A proline lies exposed in the helical part of the binding site on this NIPSNAP family protein from Oricola, offering a rigid, nonpolar ring for a binder to pack against. Two glutamates sit just before it, and a largely hydrophobic strand runs alongside. The binder is a nanobody, numbered sequentially along its chain rather than by an antibody convention.

Target sequence: MLYEMRVYEHVEGCADKVRQRFIEEVVPRLPGHGIELLGVFTDADSGMLTYLTRYEDEEARDKAWASFGGDEGWKAAKAASEANGPLIAKQHKTVLKPLVPGLPNS

Starting nanobody: QVQLVESGGGLVQPGGSLRLSCAASGFPFSMLIMNWYRQVPGQGLEWVTSILLNNITFYADSVKGRFTVSRDNPKSTVSLQMNSLKPEDTGVYYCMAIEVSRTAPKHWGQGTQVTVSS

Backbone model:
Amino acid sequence: MLYEMRVYEHVEGCADKVRQRFIEEVVPRLPGHGIELLGVFTDADSGMLTYLTRYEDEEARDKAWASFGGDEGWKAAKAASEANGPLIAKQHKTVLKPLVPGLPNS
Amino acid sequence: QVQLVESGGGLVQPGGSLRLSCAASGFPFSMLIMNWYRQVPGQGLEWVTSILLNNITFYADSVKGRFTVSRDNPKSTVSLQMNSLKPEDTGVYYCMAIEVSRTAPKHWGQGTQVTVSS
């Protein structure tokens, strides 16, 4: 199993918009693209959106995000939300391997 | 079709509390992402809070620490506890549901009025 942590560095003043778009447009579509969402957080200091996903391997992760990137509904939502400029300045992606087997889901 | 009915709005003095409720039907409630929005007079529609399928909650910065969202899957309801209410919280509060599905359809309630004034 391969885990990935992503952190979205929001554009100044866009933190609520980044969170709102993720909840409304990303989260509901993730299962249909084979992306298993394990948890979603905001960084307690920076407010940056942070989330954890799981995949069988690196190839499965790459295929899943390519599928998501081609989603016409997502592309339309992204374009609409970014009509006045991007909401996210930078993405940080960290691939993780479990140290302890069988991460808890509760 | 998903149907949403809000209740619990009313008139309250500054510093007071209200509890809003939204009853959902027409789709498995455990597969709905539930949201609260508000229409503040003279402003656009503002996102207030969301509660995900696993009870993870998110709040707009303007309400954080004062508002608490919760869901009751057996009763197919989402609730919004609003404490320490301010005049700027006045508005029509809408429940909104998103189906977890390929197209992520959104469904809106009719809204309930919240008025905070002395």

At the start, binder I33 in CDR1 and I98, V100 and A104 in CDR3 surround that proline, P28. CDR2 covers target I23 and the strand around V40, while binder K106 forms salt bridges with the glutamates, E24 and E25. All structures and outcomes here are computed by prediction, not measured in an experiment.

## Design 1

I56F+F58L+R102P ranks better than the starting nanobody and becomes the running best. In CDR2, I56 only grazes target V40, whereas F56 lies along the strand from L38 to F41, plausibly because a broad ring suits the surface left open by G39. Binder L58 keeps target I23, V40 and F41 and exchanges T42 for L49. Position 102 in CDR3 stays marginal, although no substitution can be credited alone.

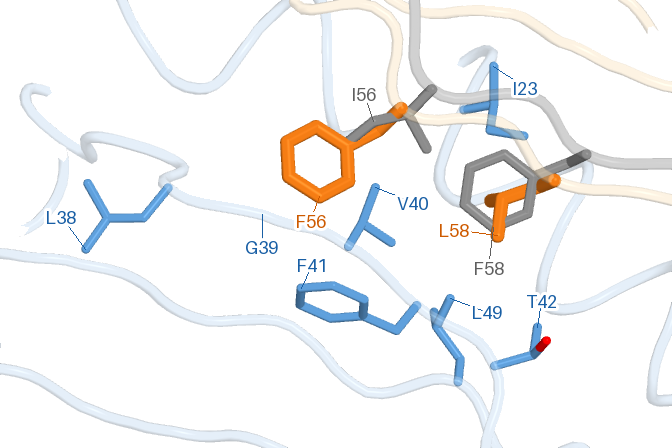
F58L and I56F beside target I23, L38 to T42 and L49, with old side chains gray, new ones orange and target residues blue. Throughout, dashed lines are the polar contacts of just the one model drawn; the text follows the consensus of the predictions, so the two can differ.

## Design 2

With N35G+S101G, the modelled interface deteriorates. Binder G101 in CDR3 gains a hydrogen bond from its backbone to that of target P28. However, position 35 in CDR1 gives up its faint contact with target I23, and framework Y37 loses its hydrogen bond to target Q20 while settling against E24. These small shifts do not clearly explain the result.

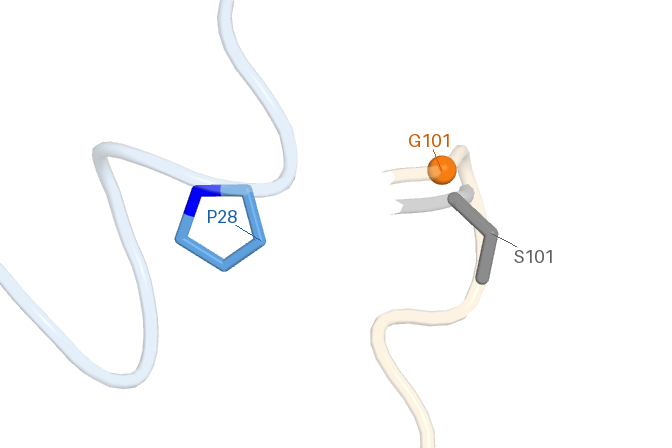
S101G next to target P28.

## Design 3

I33V+F56I ranks far worse than the running best. Valine, one carbon smaller than isoleucine, loses target P28 and only brushes I23 and V27. Binder I56 retains target G39 and V40 but not L38 or F41. Reduced nonpolar coverage of both helix and strand is a likely cause, and backbone hydrogen bonds to target D16 and R19 also disappear.

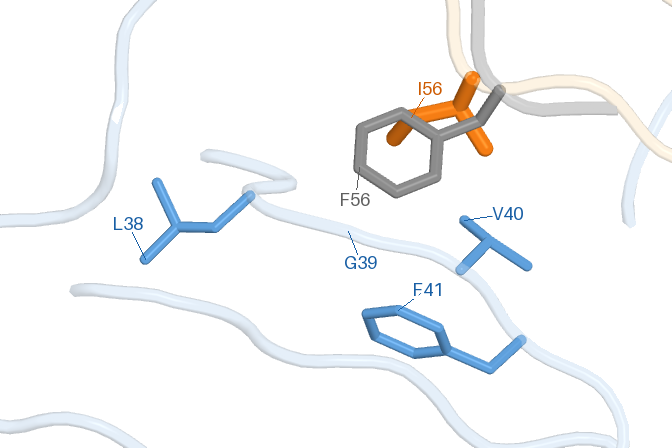
F56I against target L38, G39, V40 and F41.

## Design 4

At the same positions, I33A+F56L comes out far behind in the prediction. The nanobody cannot be placed reliably, so its new contacts are unknown. Alanine is probably too short to cover target V27 and P28 as I33 does, and leucine lacks the flat face that F56 presents to the strand.

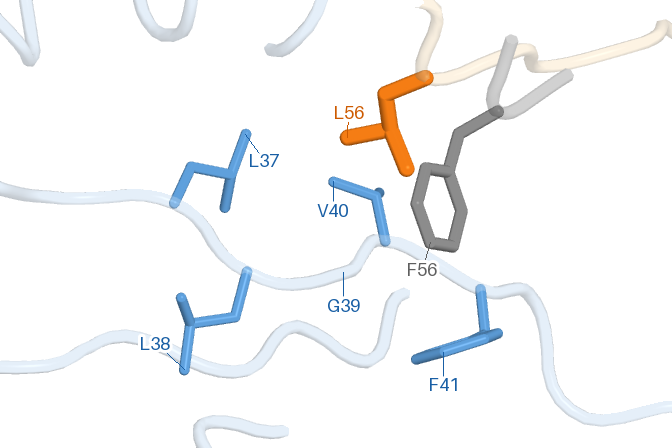
F56L beside target L37 to F41.

## Design 5

The CDR3 substitutions S101Y+K106G rank far worse, with no dependable binding geometry. Glycine removes the binder charge that pairs with target E24 and E25, while tyrosine adds a large ring where serine only skims target P28. Either lost attraction or crowding could be responsible.

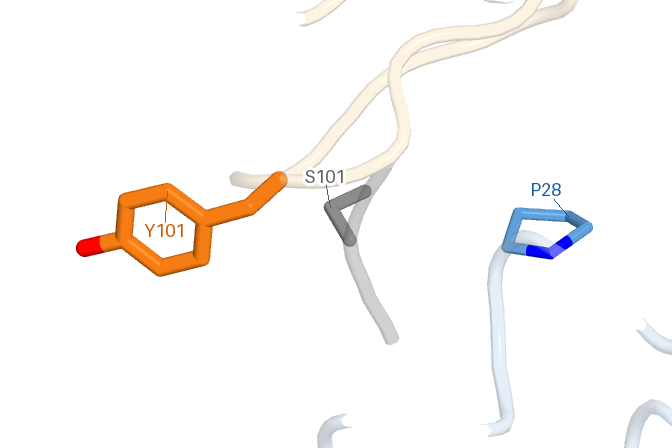
S101Y laid onto the earlier design's pose, near target P28.

## Design 6

Under I98Y+T103I+A104L, the modelled interface deteriorates sharply and its arrangement becomes uncertain. In the running best, binder I98 rests on target E24 and P28, A104 also meets P28, and T103 hardly reaches target R29. Enlarging these CDR3 residues together may overfill the space around the proline.

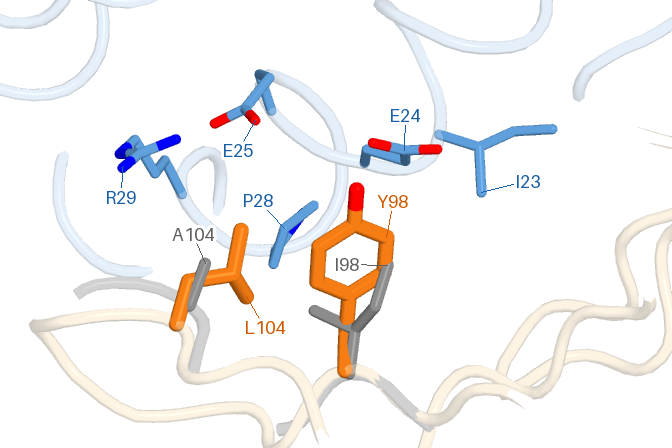
I98Y and A104L superimposed on the earlier pose, with target I23, E24, E25, P28 and R29.

## Design 7

L52V+S101G comes out ahead in the prediction and is carried forward. In CDR2, L52 touches target I23, V27 and V40, whereas the smaller valine keeps only I23. Binder G101 again bonds to the backbone of target P28, and L58 now reaches target R19. Since S101G also appears in design 2, any benefit from it seems to depend on the accompanying substitution.

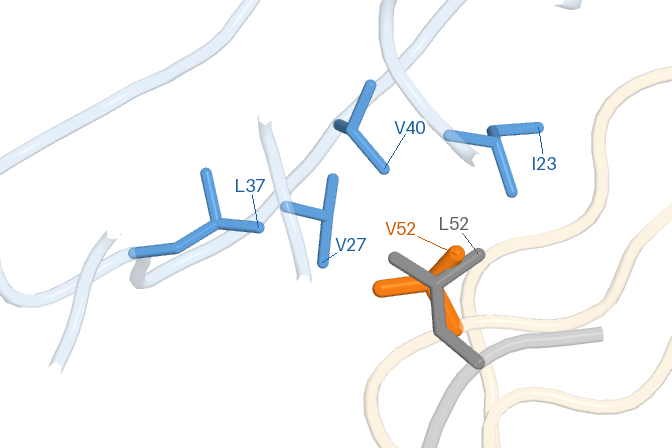
L52V among target I23, V27, L37 and V40.

## Design 8

N35G+M96N improves the modelled interface, giving a new running best. Binder M96, at the base of CDR3, had leaned on target E24, and N35 had grazed target I23, but neither replacement makes a lasting contact. Elsewhere, binder L58 trades target R19 for L49, F56 loses target L38, and Y37 loses its bond to target Q20. The contacts do not account for the gain.

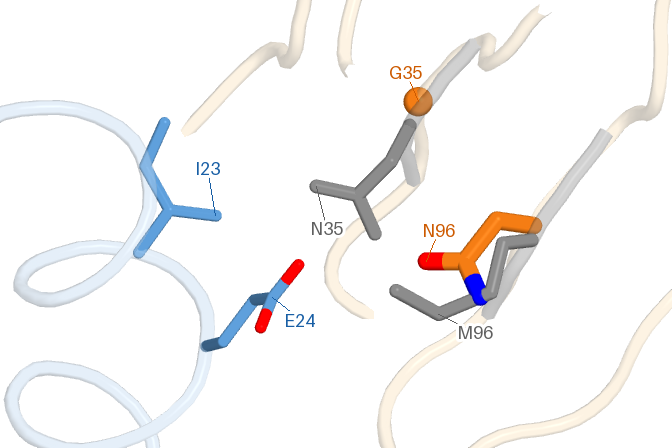
M96N and N35G near target I23 and E24.

## Design 9

S50R+V52I ranks far worse and yields no trustworthy placement. In the running best, binder S50 sits against target I23, and V52 now lies on target V27 and V40. A long, charged arginine may fit poorly in this close nonpolar patch, especially beside an enlarged neighbour in CDR2.

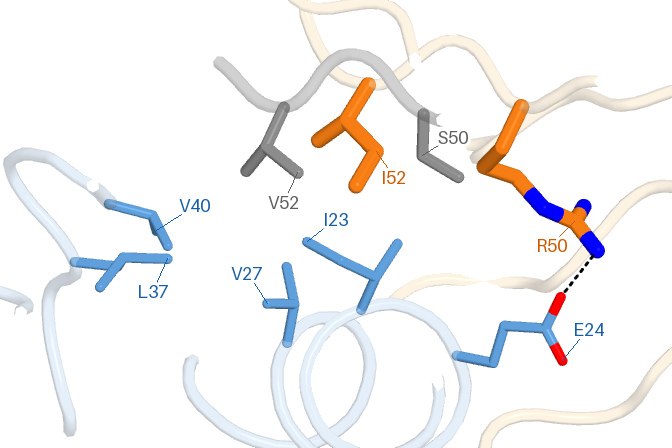
V52I and S50R overlaid on the earlier pose, with target I23, E24, V27, L37 and V40.

## Design 10

The prediction puts L53D+F56Q+Y59A far behind. Aspartate abandons the contact of binder L53 with target L37 and L38. Q56 hydrogen bonds to the backbone of target V40 but loses F41, while A59 preserves the bond to target R19, which uses the binder's backbone. The new polar interaction apparently cannot replace the hydrophobic surface removed from CDR2.

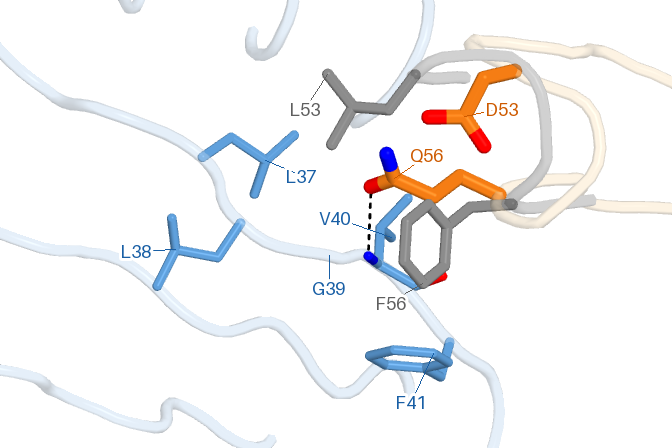
F56Q and L53D along target L37 to F41.

## Design 11

With L53Q+L58A, the modelled interface deteriorates greatly. Glutamine, although uncharged, also fails to hold target L37 and L38. Alanine scarcely reaches target I23 and loses V40 and L49, and binder W47 and V52 lose packing as well. Together, these changes suggest that CDR2 needs substantial nonpolar side chains here.

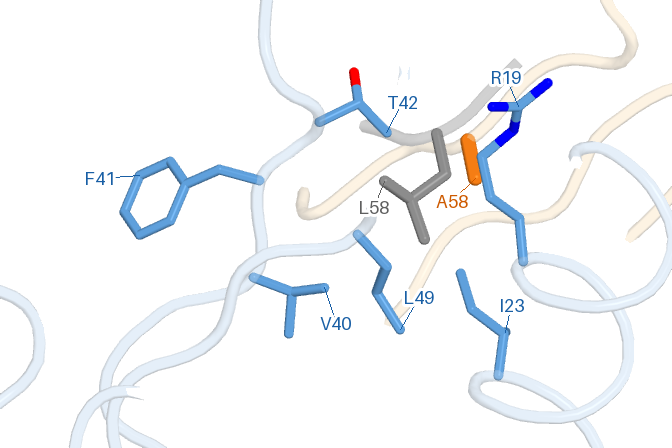
L58A facing target I23, V40, L49 and their neighbours.

## Design 12

F56W+G101W ranks far worse, and no reliable complex emerges. Tryptophan keeps position 56 aromatic but may be too large for the fit on target G39 to F41. At binder position 101, it adds bulk where the backbone approaches target P28. The two effects cannot be separated.

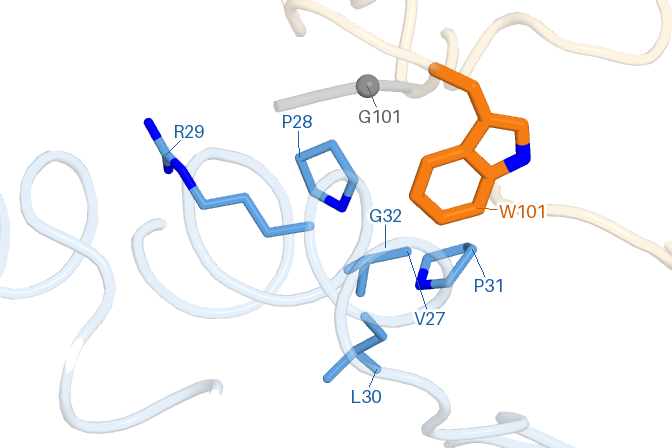
G101W placed on the earlier pose, beside target V27 to G32.

## Design 13

I98L+G101F falls far behind in the prediction, leaving the nanobody's position unresolved. Leucine matches isoleucine in size but branches differently, which could disturb packing on target E24 and P28. Phenylalanine at 101 is another plausible cause, consistent with the earlier designs carrying rings there.

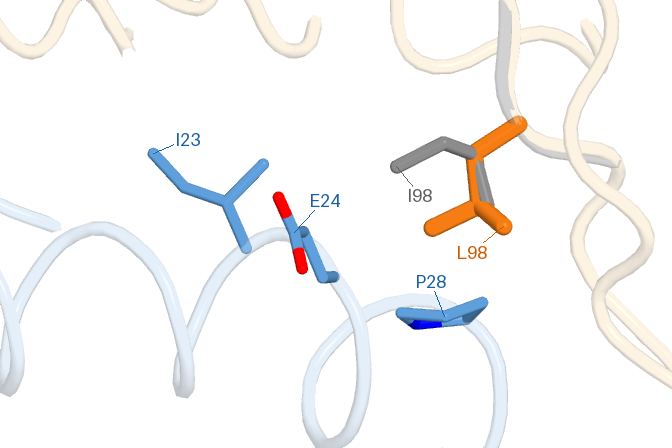
I98L mapped onto the earlier pose, with target I23, E24 and P28.

## Design 14

A large deterioration of the modelled interface follows F56V+G101T. Valine holds target V40 but loses G39 and F41, and threonine only grazes target P28, without the backbone hydrogen bond. Binder L53 and L58 also lose target L38 and L49, respectively, suggesting a wider loosening along the strands.

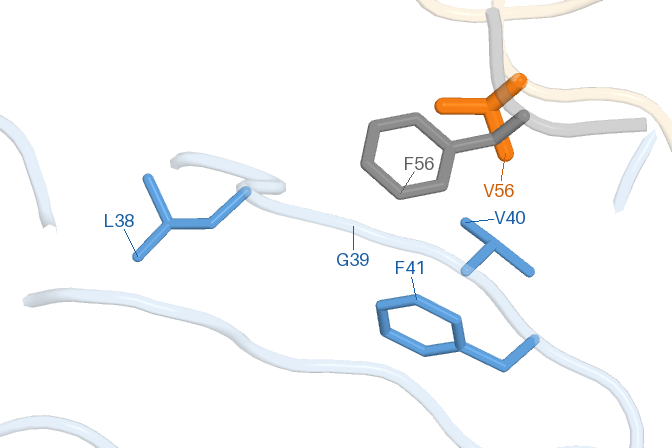
F56V over target L38 to F41.

## Design 15

L53H+F56L ranks worse than the running best. Histidine leaves target L37 and L38 for the target's terminal S106, while binder L56 covers target L37, G39 and V40 but misses F41. The setback is smaller than in design 4, which shares F56L. This hints that I33A is costly there, although the backgrounds differ.

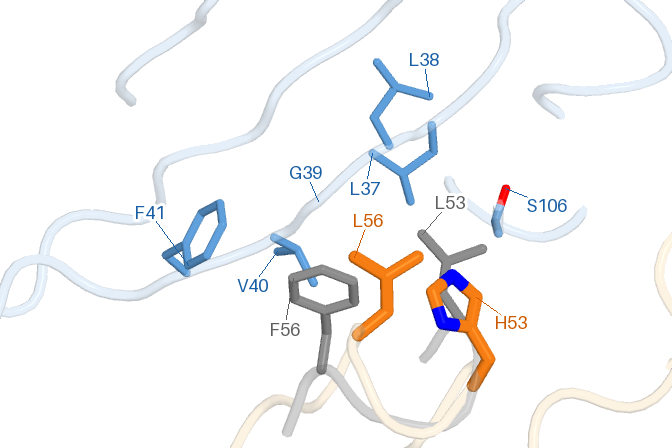
F56L and L53H with target L37 to F41 and S106.

## Design 16

I33W+V100F comes out far behind, with no credible arrangement predicted. In the running best, binder I33 fits against target V27 and P28, and V100 against target P31. This helical surface may leave too little room for aromatic replacements, although there are no new contacts to confirm that.

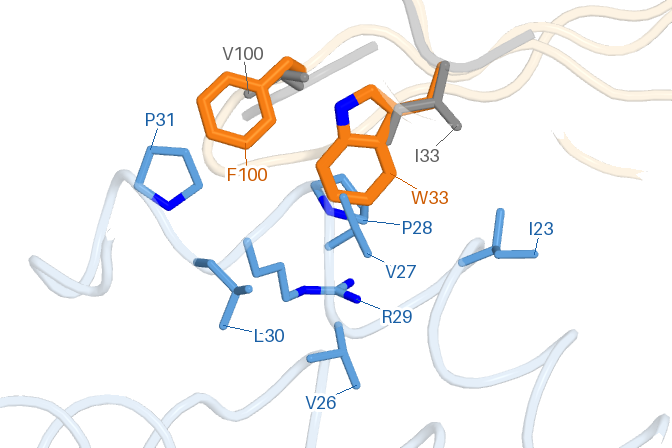
I33W and V100F set on the earlier pose, near target I23 and V26 to P31.

## Design 17

I33V+F56I, applied now to the running best from design 8, again ranks far worse. Binder V33 loses target P28, I56 exchanges target F41 for L37, and binder L53 comes away from the strand. The pair is thus unfavourable in both backgrounds, probably through thinner packing.

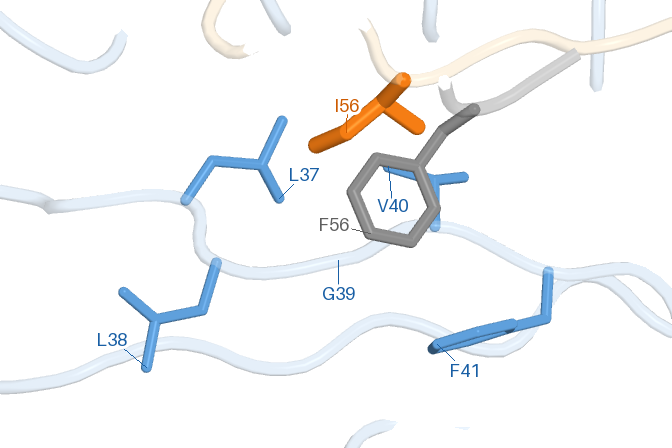
F56I alongside target L37 to F41.

## Design 18

L58F+G101S restores two starting residues, and the modelled interface deteriorates steeply. Serine keeps the backbone bond to target P28, so loss of that bond is not the explanation. F58 gains target F41 and T42 but loses L49, while binder W47, L53 and Y59 lose contacts with target I23, L38 and R19, respectively. The larger ring may displace its neighbours.

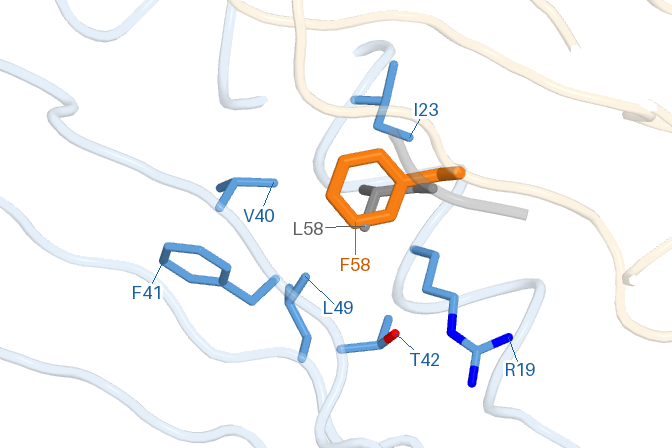
L58F among target R19, I23, V40 to T42 and L49.

## Design 19

L58S+I98G ranks far worse and cannot be positioned with confidence. Serine removes the binder leucine that covers target I23, V40 and L49, and glycine removes the side chain resting on target E24 and P28. Hydrophobic support is presumably lost from CDR2 and CDR3 at once.

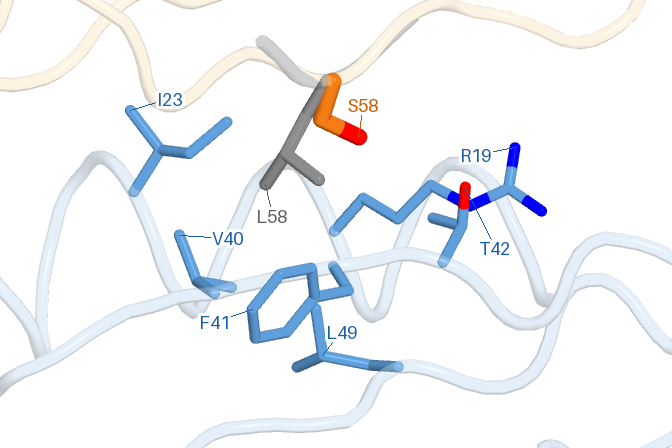
L58S laid onto the earlier pose, with target I23, V40, L49 and nearby residues.

## The final design and the target's preferences

Design 8 is the overall best. It carries N35G+L52V+I56F+F58L+M96N+S101G+R102P and ranks far better than the start, with a confidently predicted interface.

Final nanobody: QVQLVESGGGLVQPGGSLRLSCAASGFPFSMLIMGWYRQVPGQGLEWVTSIVLNNFTLYADSVKGRFTVSRDNPKSTVSLQMNSLKPEDTGVYYCNAIEVGPTAPKHWGQGTQVTVSS

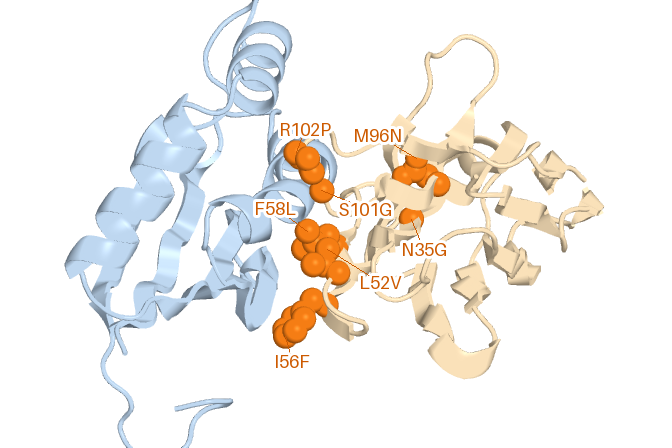
The whole final complex, with the target pale blue, the binder pale orange and side chains that differ from the start as orange spheres.

The predictions favor a hydrophobic CDR2 with closely matched side-chain sizes: phenylalanine at 56 over target G39 to F41, leucine at 58 against I23, V40 and L49, and leucine at 53 on L37 and L38, with compact residues at 50 and 52. Around target P28 and P31, they favor aliphatic binder residues, namely I33, I98, V100 and A104. Glycine at 101 and proline at 102 accompany these, making backbone hydrogen bonds to target P28 and R29.

The favored design also keeps framework W47 against the target helix, along with the polar contacts of binder Y37 and K106 with target E24, and of binder Y59 and D61 with target R19. Designs fall behind when they make 53 polar, replace F56 or L58, resize I33, remove K106, or add bulk at 50 or near the prolines. Because every design combines substitutions, these preferences are inferences, best supported where the pattern recurs, as at binder positions 33, 53, 56, 58 and 101.